Client: My target is an ATPase from Pseudomonadota, possibly just one domain. The site mixes hydrophobic helix surfaces with arginines and exposed loop backbone. How can an antibody Fv cover the greasy parts while satisfying the polar ones?

The target sequence is MNLRYILTGGPGAGKSTLLQALSDAGIATQPESGRAIIREQQQQGGNALPWADRLAFAMRMLERDIDGWKVHENATAPVLFDRGIPDSLGYLQLCGLDAPPRMTNAVRDCRYAPRVFFAPPWRDIYRQDDERRQSWDEAAATARVMLRLYRACGYQVVMVPPLTAAARARWLRARLITG

The starting Fv is VH: QVQLPESGPRLVKPSETLSLTCSVSGESIDGSFYKWTWIRQHPGKGLEWIGNIYFTETTYYSPSLKTRLTISIDTSKNQFYLRLNSATAADTAVYYCARTEFRLKPGGFIIVYMHVWGQGTTVTVSS VL: DIVMTQSPLSLPVTPGEPASISCRSSQSVQDPLDLVDLDWYLQKPGQSPQLLIYLGSNRASGVPDRFSGSGSGTYFTLKISRVEAEDVGVYYCMQEYQYPFTFGQGTKVEIK

Modelled complex:
Amino acid sequence: MNLRYILTGGPGAGKSTLLQALSDAGIATQPESGRAIIREQQQQGGNALPWADRLAFAMRMLERDIDGWKVHENATAPVLFDRGIPDSLGYLQLCGLDAPPRMTNAVRDCRYAPRVFFAPPWRDIYRQDDERRQSWDEAAATARVMLRLYRACGYQVVMVPPLTAAARARWLRARLITG
Amino acid sequence: QVQLPESGPRLVKPSETLSLTCSVSGESIDGSFYKWTWIRQHPGKGLEWIGNIYFTETTYYSPSLKTRLTISIDTSKNQFYLRLNSATAADTAVYYCARTEFRLKPGGFIIVYMHVWGQGTTVTVSS
Amino acid sequence: DIVMTQSPLSLPVTPGEPASISCRSSQSVQDPLDLVDLDWYLQKPGQSPQLLIYLGSNRASGVPDRFSGSGSGTYFTLKISRVEAEDVGVYYCMQEYQYPFTFGQGTKVEIK
């Protein structure tokens, strides 16, 4: 049984709040790789950053994600990953960059649980002014790429409903392991 | 030009296995975001989705057929396969293979690129 | 299973006039990002089906602009602005929102 589940989505989707609520309820989580890579590169003076060498940044995210995937290979309880290997491929697509074979091979070979949970962005918050509306459009574009990419990789994408954080956590917890 | 000829026996006896091959010509099926689909059409009836397989080898099957159905892919031969065990007369149909390719563009555009269908092959299940 | 119901099942047409086919799903096939997982196919006499419309409203490559798809939620329409003799055949809608994927029962379009 593959117990490595993905929670993904666009920015502004409440994913961090949801992950915290699940962690507080005793669900093991694996943090996303992007922030960790940024911190490491800034500390080391490296250029593998989203505002510098974006391909190198994506490939470092990939290697960290592969490590996280391997660490949980023999998990006996659900582990919820904050994004996954396909998100790094989606990042390259958003950047207009070709994915090296290492990336596409990892997407094929390092499989997560068949159901992927997707948190869409909050539309109503970003419609209060023009700047928020523009930010929502960018978040929605990112979300559409990730949604269709996960589907193209053979996953069944399950939308997290627009409920309170506590209700979303209960909804998602009920679907881990039982589905 | 991509083409998807179907092949396999046109006559299958009841209780035997219905086996079909979809051969891909004009492009390699290696390493791309493809969805490979089997669809059938009973005589005088509409279309029925029966299953698909992704480049990741993940499969999805029609619930009515899943206990008898196997779909597989062999990228080295540029082929994908349908195997339906314990055939009955109800499995008599024209069988089509089809392909969907996904294209993602910068800025969040999603293009479902080419939905290519084979010409279809008629399989009769009869004693 | 999501049931797809087409109307009409038979549509006699006069060349040069518009035609419209509807498709209703037993539950929504639209995701929260407003993408519609509904496709339209045409099967001309003696031919394999061919994709006309994907994601609710996008014309497939090579499909004339007289074909248009619209709709949301549970109700969808395929329109042909000016029917031509080559448009005869059986039209199917199909949802790709949730497994198992399902087709409508078909709409046979034929010349009066």

Consultant: Every structure and binding outcome here is computed, not measured. Numbering runs sequentially along each chain. Antibody residues are marked heavy or light, and the others belong to the target. Each step is compared with the best design so far.

Client: With heavy Y60R + light L35Y, does the antibody become less sticky?

Consultant: Yes, far less sticky, by prediction. Heavy Y60 in CDR-H2 hydrogen-bonds to the backbone of target G154 and Q156, and light L35 in CDR-L1 rests against target R144 and R148. The variant has no reliable pose, so neither mutation can be singled out.

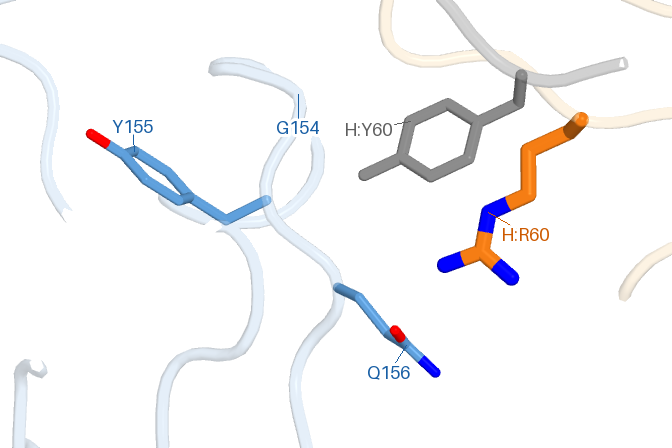
Heavy Y60R near target G154, Y155 and Q156, with the old side chain gray, the new one orange and target residues blue. Dashes in these pictures mark polar contacts in a single prediction; some don't hold up in repeat predictions, and the text doesn't count them.

Client: Could light P32I + L33W boost binding?

Consultant: No, predicted binding falls sharply. In CDR-L1, light P32 lies against target P120 and M159, while light L33 nestles among F118, P121, A143, R144 and L147. The pose shifts, leaving isoleucine on target D137 and A141 and tryptophan on A141, so both forfeit their hydrophobic seats.

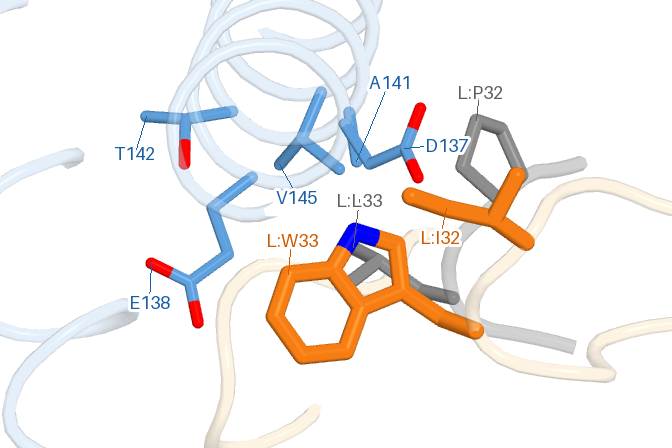
Light P32I + L33W near target D137 and A141, with the old binder laid onto the new pose.

Client: Is heavy L104T + light L35F better, worse or the same?

Consultant: Far worse, in the model. Heavy L104 in CDR-H3 covers target Q93 and L149, and threonine offers less hydrophobic surface. Light 35 again puts a ring where leucine meets arginines. Either could matter, but no dependable pose emerges.

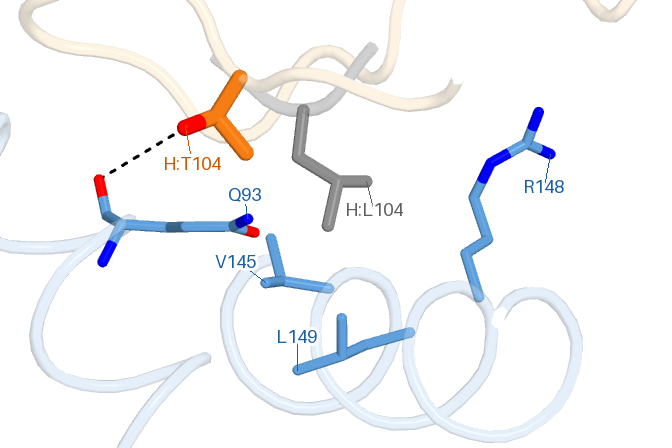
Heavy L104T near target Q93, V145, R148 and L149.

Client: Is light P32V deleterious?

Consultant: Yes, it is predicted to be severely so. Valine keeps no stable hold on the target, whereas proline touches P120 and M159, and neighboring light D31 loses M159 too. Since valine is also small and hydrophobic, I infer that proline's ring shapes the loop.

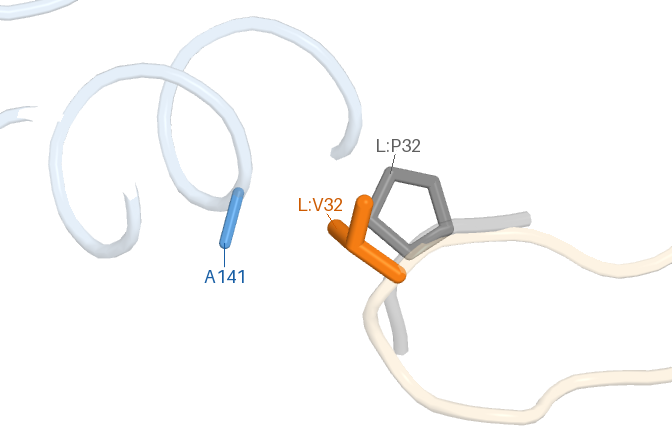
Light P32V near target A141, with the old binder laid onto the new pose.

Client: Does heavy T56Y + L104Q cost us anything?

Consultant: Yes, a great deal of predicted binding. Heavy T56 in CDR-H2 sits against target R111 and C153, hydrogen-bonding to the latter's backbone. Tyrosine may be too long for that bond, and glutamine is a polar partner for target L149. Without a trustworthy pose, both ideas remain guesses.

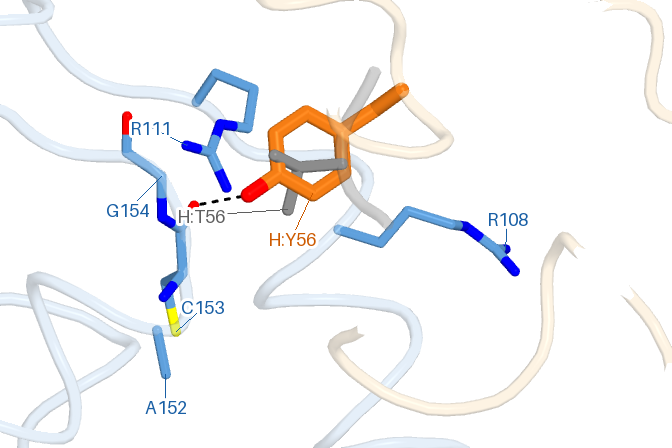
Heavy T56Y near target R111, C153 and G154.

Client: True or false: heavy Y54N + light L33Q would outperform the best design so far.

Consultant: False, it is expected to underperform badly. Heavy Y54 in CDR-H2 covers target A152 and G154, and light L33 fills the patch around F118 and L147. Amides plausibly suit neither surface, though the model cannot place this variant with confidence.

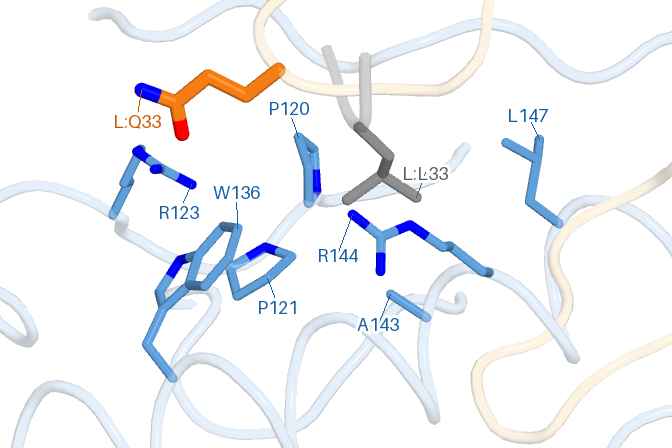
Light L33Q near target P121, A143, R144 and L147, with the variant laid onto the earlier design's pose.

Client: With heavy F33G, does the antibody lose stickiness?

Consultant: Yes, it is computed to be less sticky. This CDR-H1 ring rests on target L89 and A152. Glycine makes no lasting contact and the pose changes, suggesting that the ring helps seat the heavy chain.

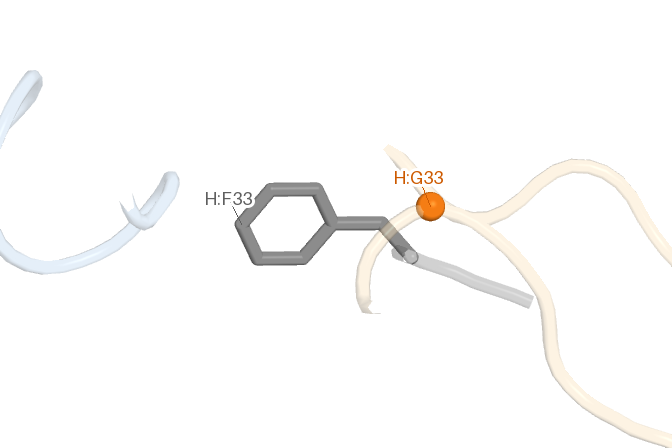
Heavy F33G, with the old binder laid onto the new pose and no target residue close enough to draw.

Client: Could heavy K105N + G107Y strengthen binding?

Consultant: No, modelled binding drops steeply. The original CDR-H3 residues only graze target Q93 and L94, and neither replacement holds a contact. The pose shifts, heavy P106 leaves target G96, and light D31 leaves M159. Such faint original contacts explain little, so loop shape may be involved.

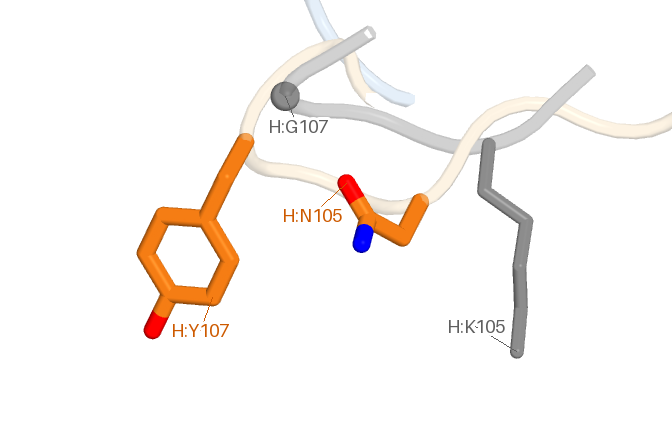
Heavy K105N + G107Y, with no target residue close enough to draw.

Client: How does heavy T56D compare: better, worse or the same?

Consultant: Far worse, by prediction, with no credible pose. An acid near target R111 sounds attractive, but threonine's hydroxyl can donate a hydrogen bond to the C153 backbone, which a carboxylate cannot. That bond and a compact fit may matter more than charge.

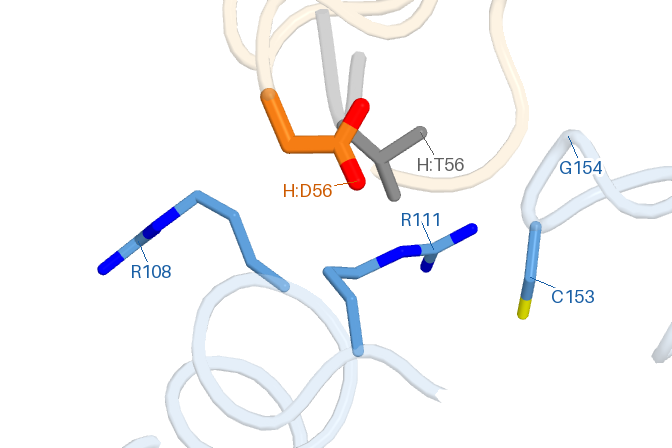
Heavy T56D near target R111 and C153, with the variant laid onto the earlier design's pose.

Client: Is heavy P106K + light L35D harmful to binding?

Consultant: No, it is predicted to be advantageous, and both mutations carry forward. Light D35 keeps leucine's contacts with target R144 and R148 and adds salt bridges to both. Heavy K106 in CDR-H3 still touches target G96 and pairs with D98. Matching charges probably helps, though the two mutations' shares are unknown.

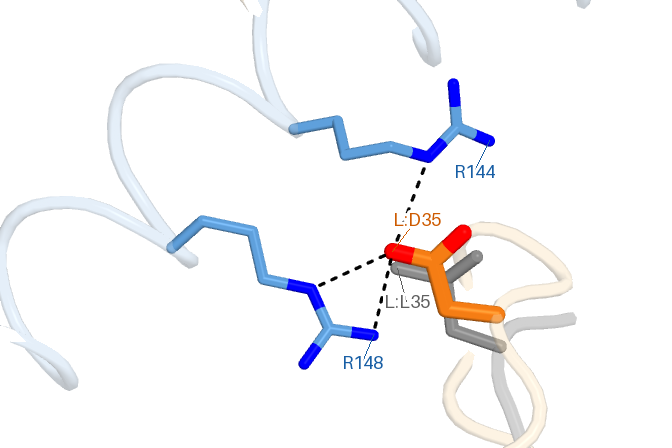
Light L35D near target R144 and R148.

Client: Do we pay anything for heavy G107V + light P32K?

Consultant: Yes, much of the predicted binding is lost, and the pose is undetermined. Heavy G107 merely brushes target Q93 and G96, while light P32 now lies against P120, W122 and M159. Losing proline fits the earlier light P32V result, but valine may also strain CDR-H3.

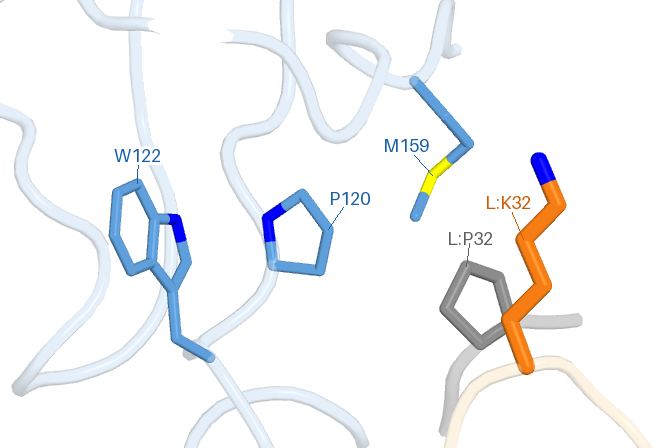
Light P32K near target P120, W122 and M159.

Client: True or false: heavy F55W would beat the best design so far.

Consultant: True, it is expected to, and we keep it. In CDR-H2, phenylalanine touches target R108 and C153. Tryptophan spreads over V107 and R108 and hydrogen-bonds to the A152 backbone. Its broader ring and NH donor apparently outweigh the hydrogen bonds lost from heavy S32 and Y60.

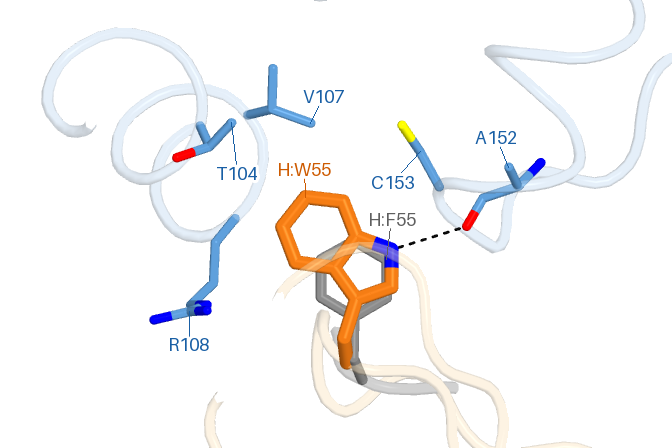
Heavy F55W near target V107, R108, A152 and C153.

Client: Does heavy L104F + K106F make the antibody less sticky?

Consultant: No, it is about equally sticky in the model, so neither is kept. Heavy F104 adds target L149 to leucine's current contact with Q93. Heavy F106 rests on G96, which lysine by now only skims, without its D98 salt bridge. The extra contact brings no evident benefit.

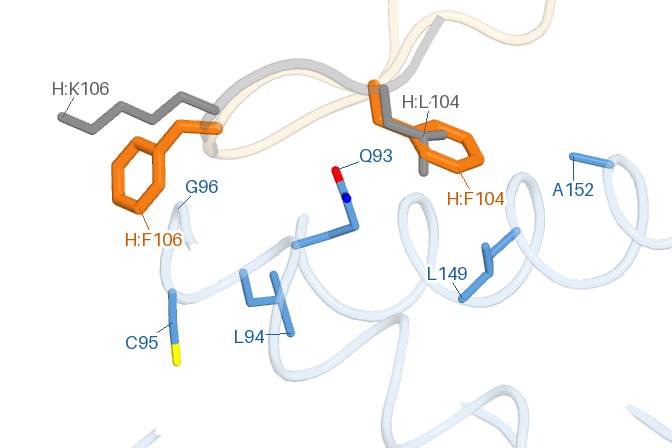
Heavy L104F + K106F near target Q93, G96 and L149.

Client: Could heavy G108Q + light D31K improve binding?

Consultant: No, predicted binding stays roughly level, and we keep neither. Heavy 108 in CDR-H3 grazes target V145 either way. Light 31 trades a salt bridge with target R151 for contact with L147, placing like charges close together. The contacts don't explain the tie, but that bridge looks dispensable.

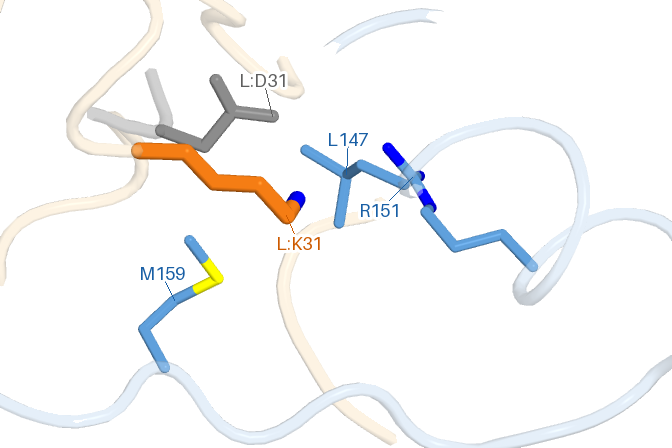
Light D31K near target L147, R151 and M159.

Client: Is heavy G107R better, worse or the same?

Consultant: About the same, as computed, so glycine stays. It has no persistent contact here, and arginine only brushes target Q93, L94 and V145. The position evidently has room for a long, flexible side chain but gains little from this one.

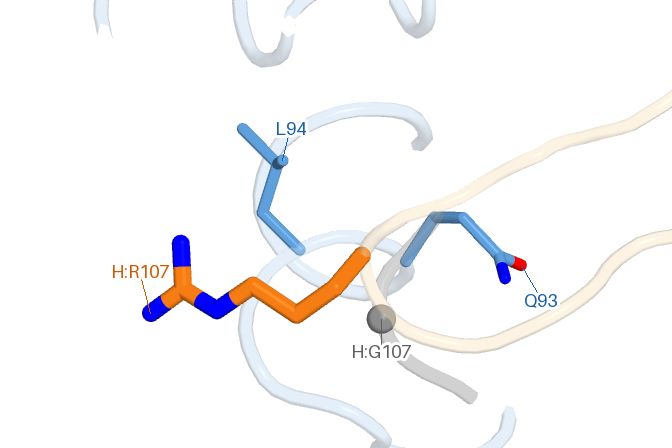
Heavy G107R near target Q93 and L94.

Client: Is heavy Y54L + light Y99N detrimental?

Consultant: Yes, the prediction is weaker binding. Leucine only skims target R151 through G154, where tyrosine lies firmly on A152 and G154. Light 99 in CDR-L3 has no regular contact before or after. A flat ring probably suits this shallow surface, although an indirect effect of light Y99N remains possible.

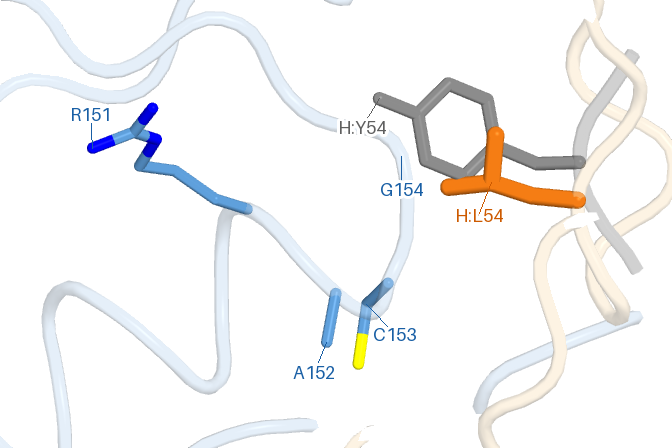
Heavy Y54L near target R151, A152, C153 and G154.

Client: Does heavy F109G + light L33F cost us any binding?

Consultant: No, it gains predicted binding, and both are kept. Light F33 retains leucine's contacts with target A140, A143, R144 and L147 and adds F118 and P121, though a backbone bond to R144 goes. Heavy F109 in CDR-H3 hardly touches target R148, whereas the backbones of G109 and neighboring G108 both bond to Q93. Light D31 loses its bridge to R151. Fuller packing and a more pliable loop may both contribute.

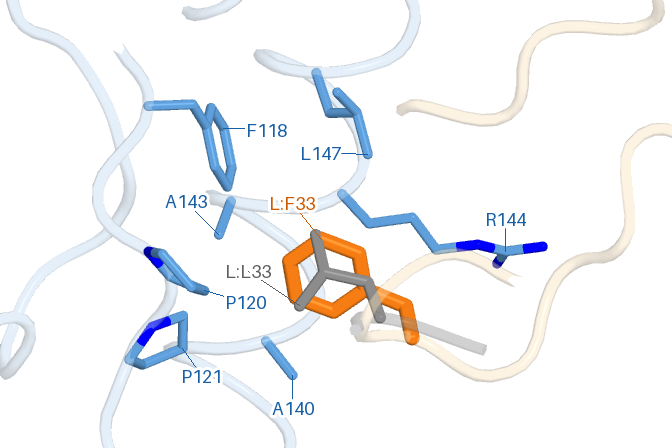
Light L33F near target F118, P121, A143, R144 and L147.

Client: Which design comes out best overall?

Consultant: The one carrying heavy F55W + P106K + F109G and light L33F + L35D. It is predicted to bind far better than the start, with a confidently modelled interface.

Its sequence is VH: QVQLPESGPRLVKPSETLSLTCSVSGESIDGSFYKWTWIRQHPGKGLEWIGNIYWTETTYYSPSLKTRLTISIDTSKNQFYLRLNSATAADTAVYYCARTEFRLKKGGGIIVYMHVWGQGTTVTVSS VL: DIVMTQSPLSLPVTPGEPASISCRSSQSVQDPFDDVDLDWYLQKPGQSPQLLIYLGSNRASGVPDRFSGSGSGTYFTLKISRVEAEDVGVYYCMQEYQYPFTFGQGTKVEIK

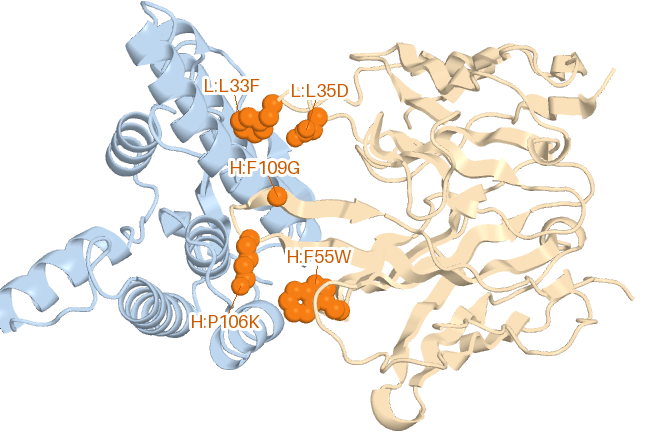
The final complex, with the target pale blue, the binder pale orange and side chains that differ from the start as orange spheres.

Client: So what does this target want from a binder?

Consultant: The predictions favor rings on its hydrophobic surfaces: heavy F33 on target L89, L149 and A152, heavy Y54 on A152 and G154, and heavy W55 on V107 and R108. Light P32 suits target P120 and M159, and light F33 suits the patch around F118 and L147.

They favor hydrogen-bond donors along target A152 to Q156, supplied by heavy W55, T56 and Y60, and acids at light 35 and 37 facing R144, R148 and R151. In CDR-H3, they favor a hydrophobic residue at heavy 104 and a glycine-rich stretch whose backbone bonds to target Q93.

Avoid replacing light P32, stripping the ring from heavy F33 or putting aspartate at heavy 56, since each alone lowers predicted binding. Evidence from paired mutations only also argues against polar residues at heavy 104 or light 33, tryptophan at light 33, rings at light 35, and giving up heavy Y54 or Y60.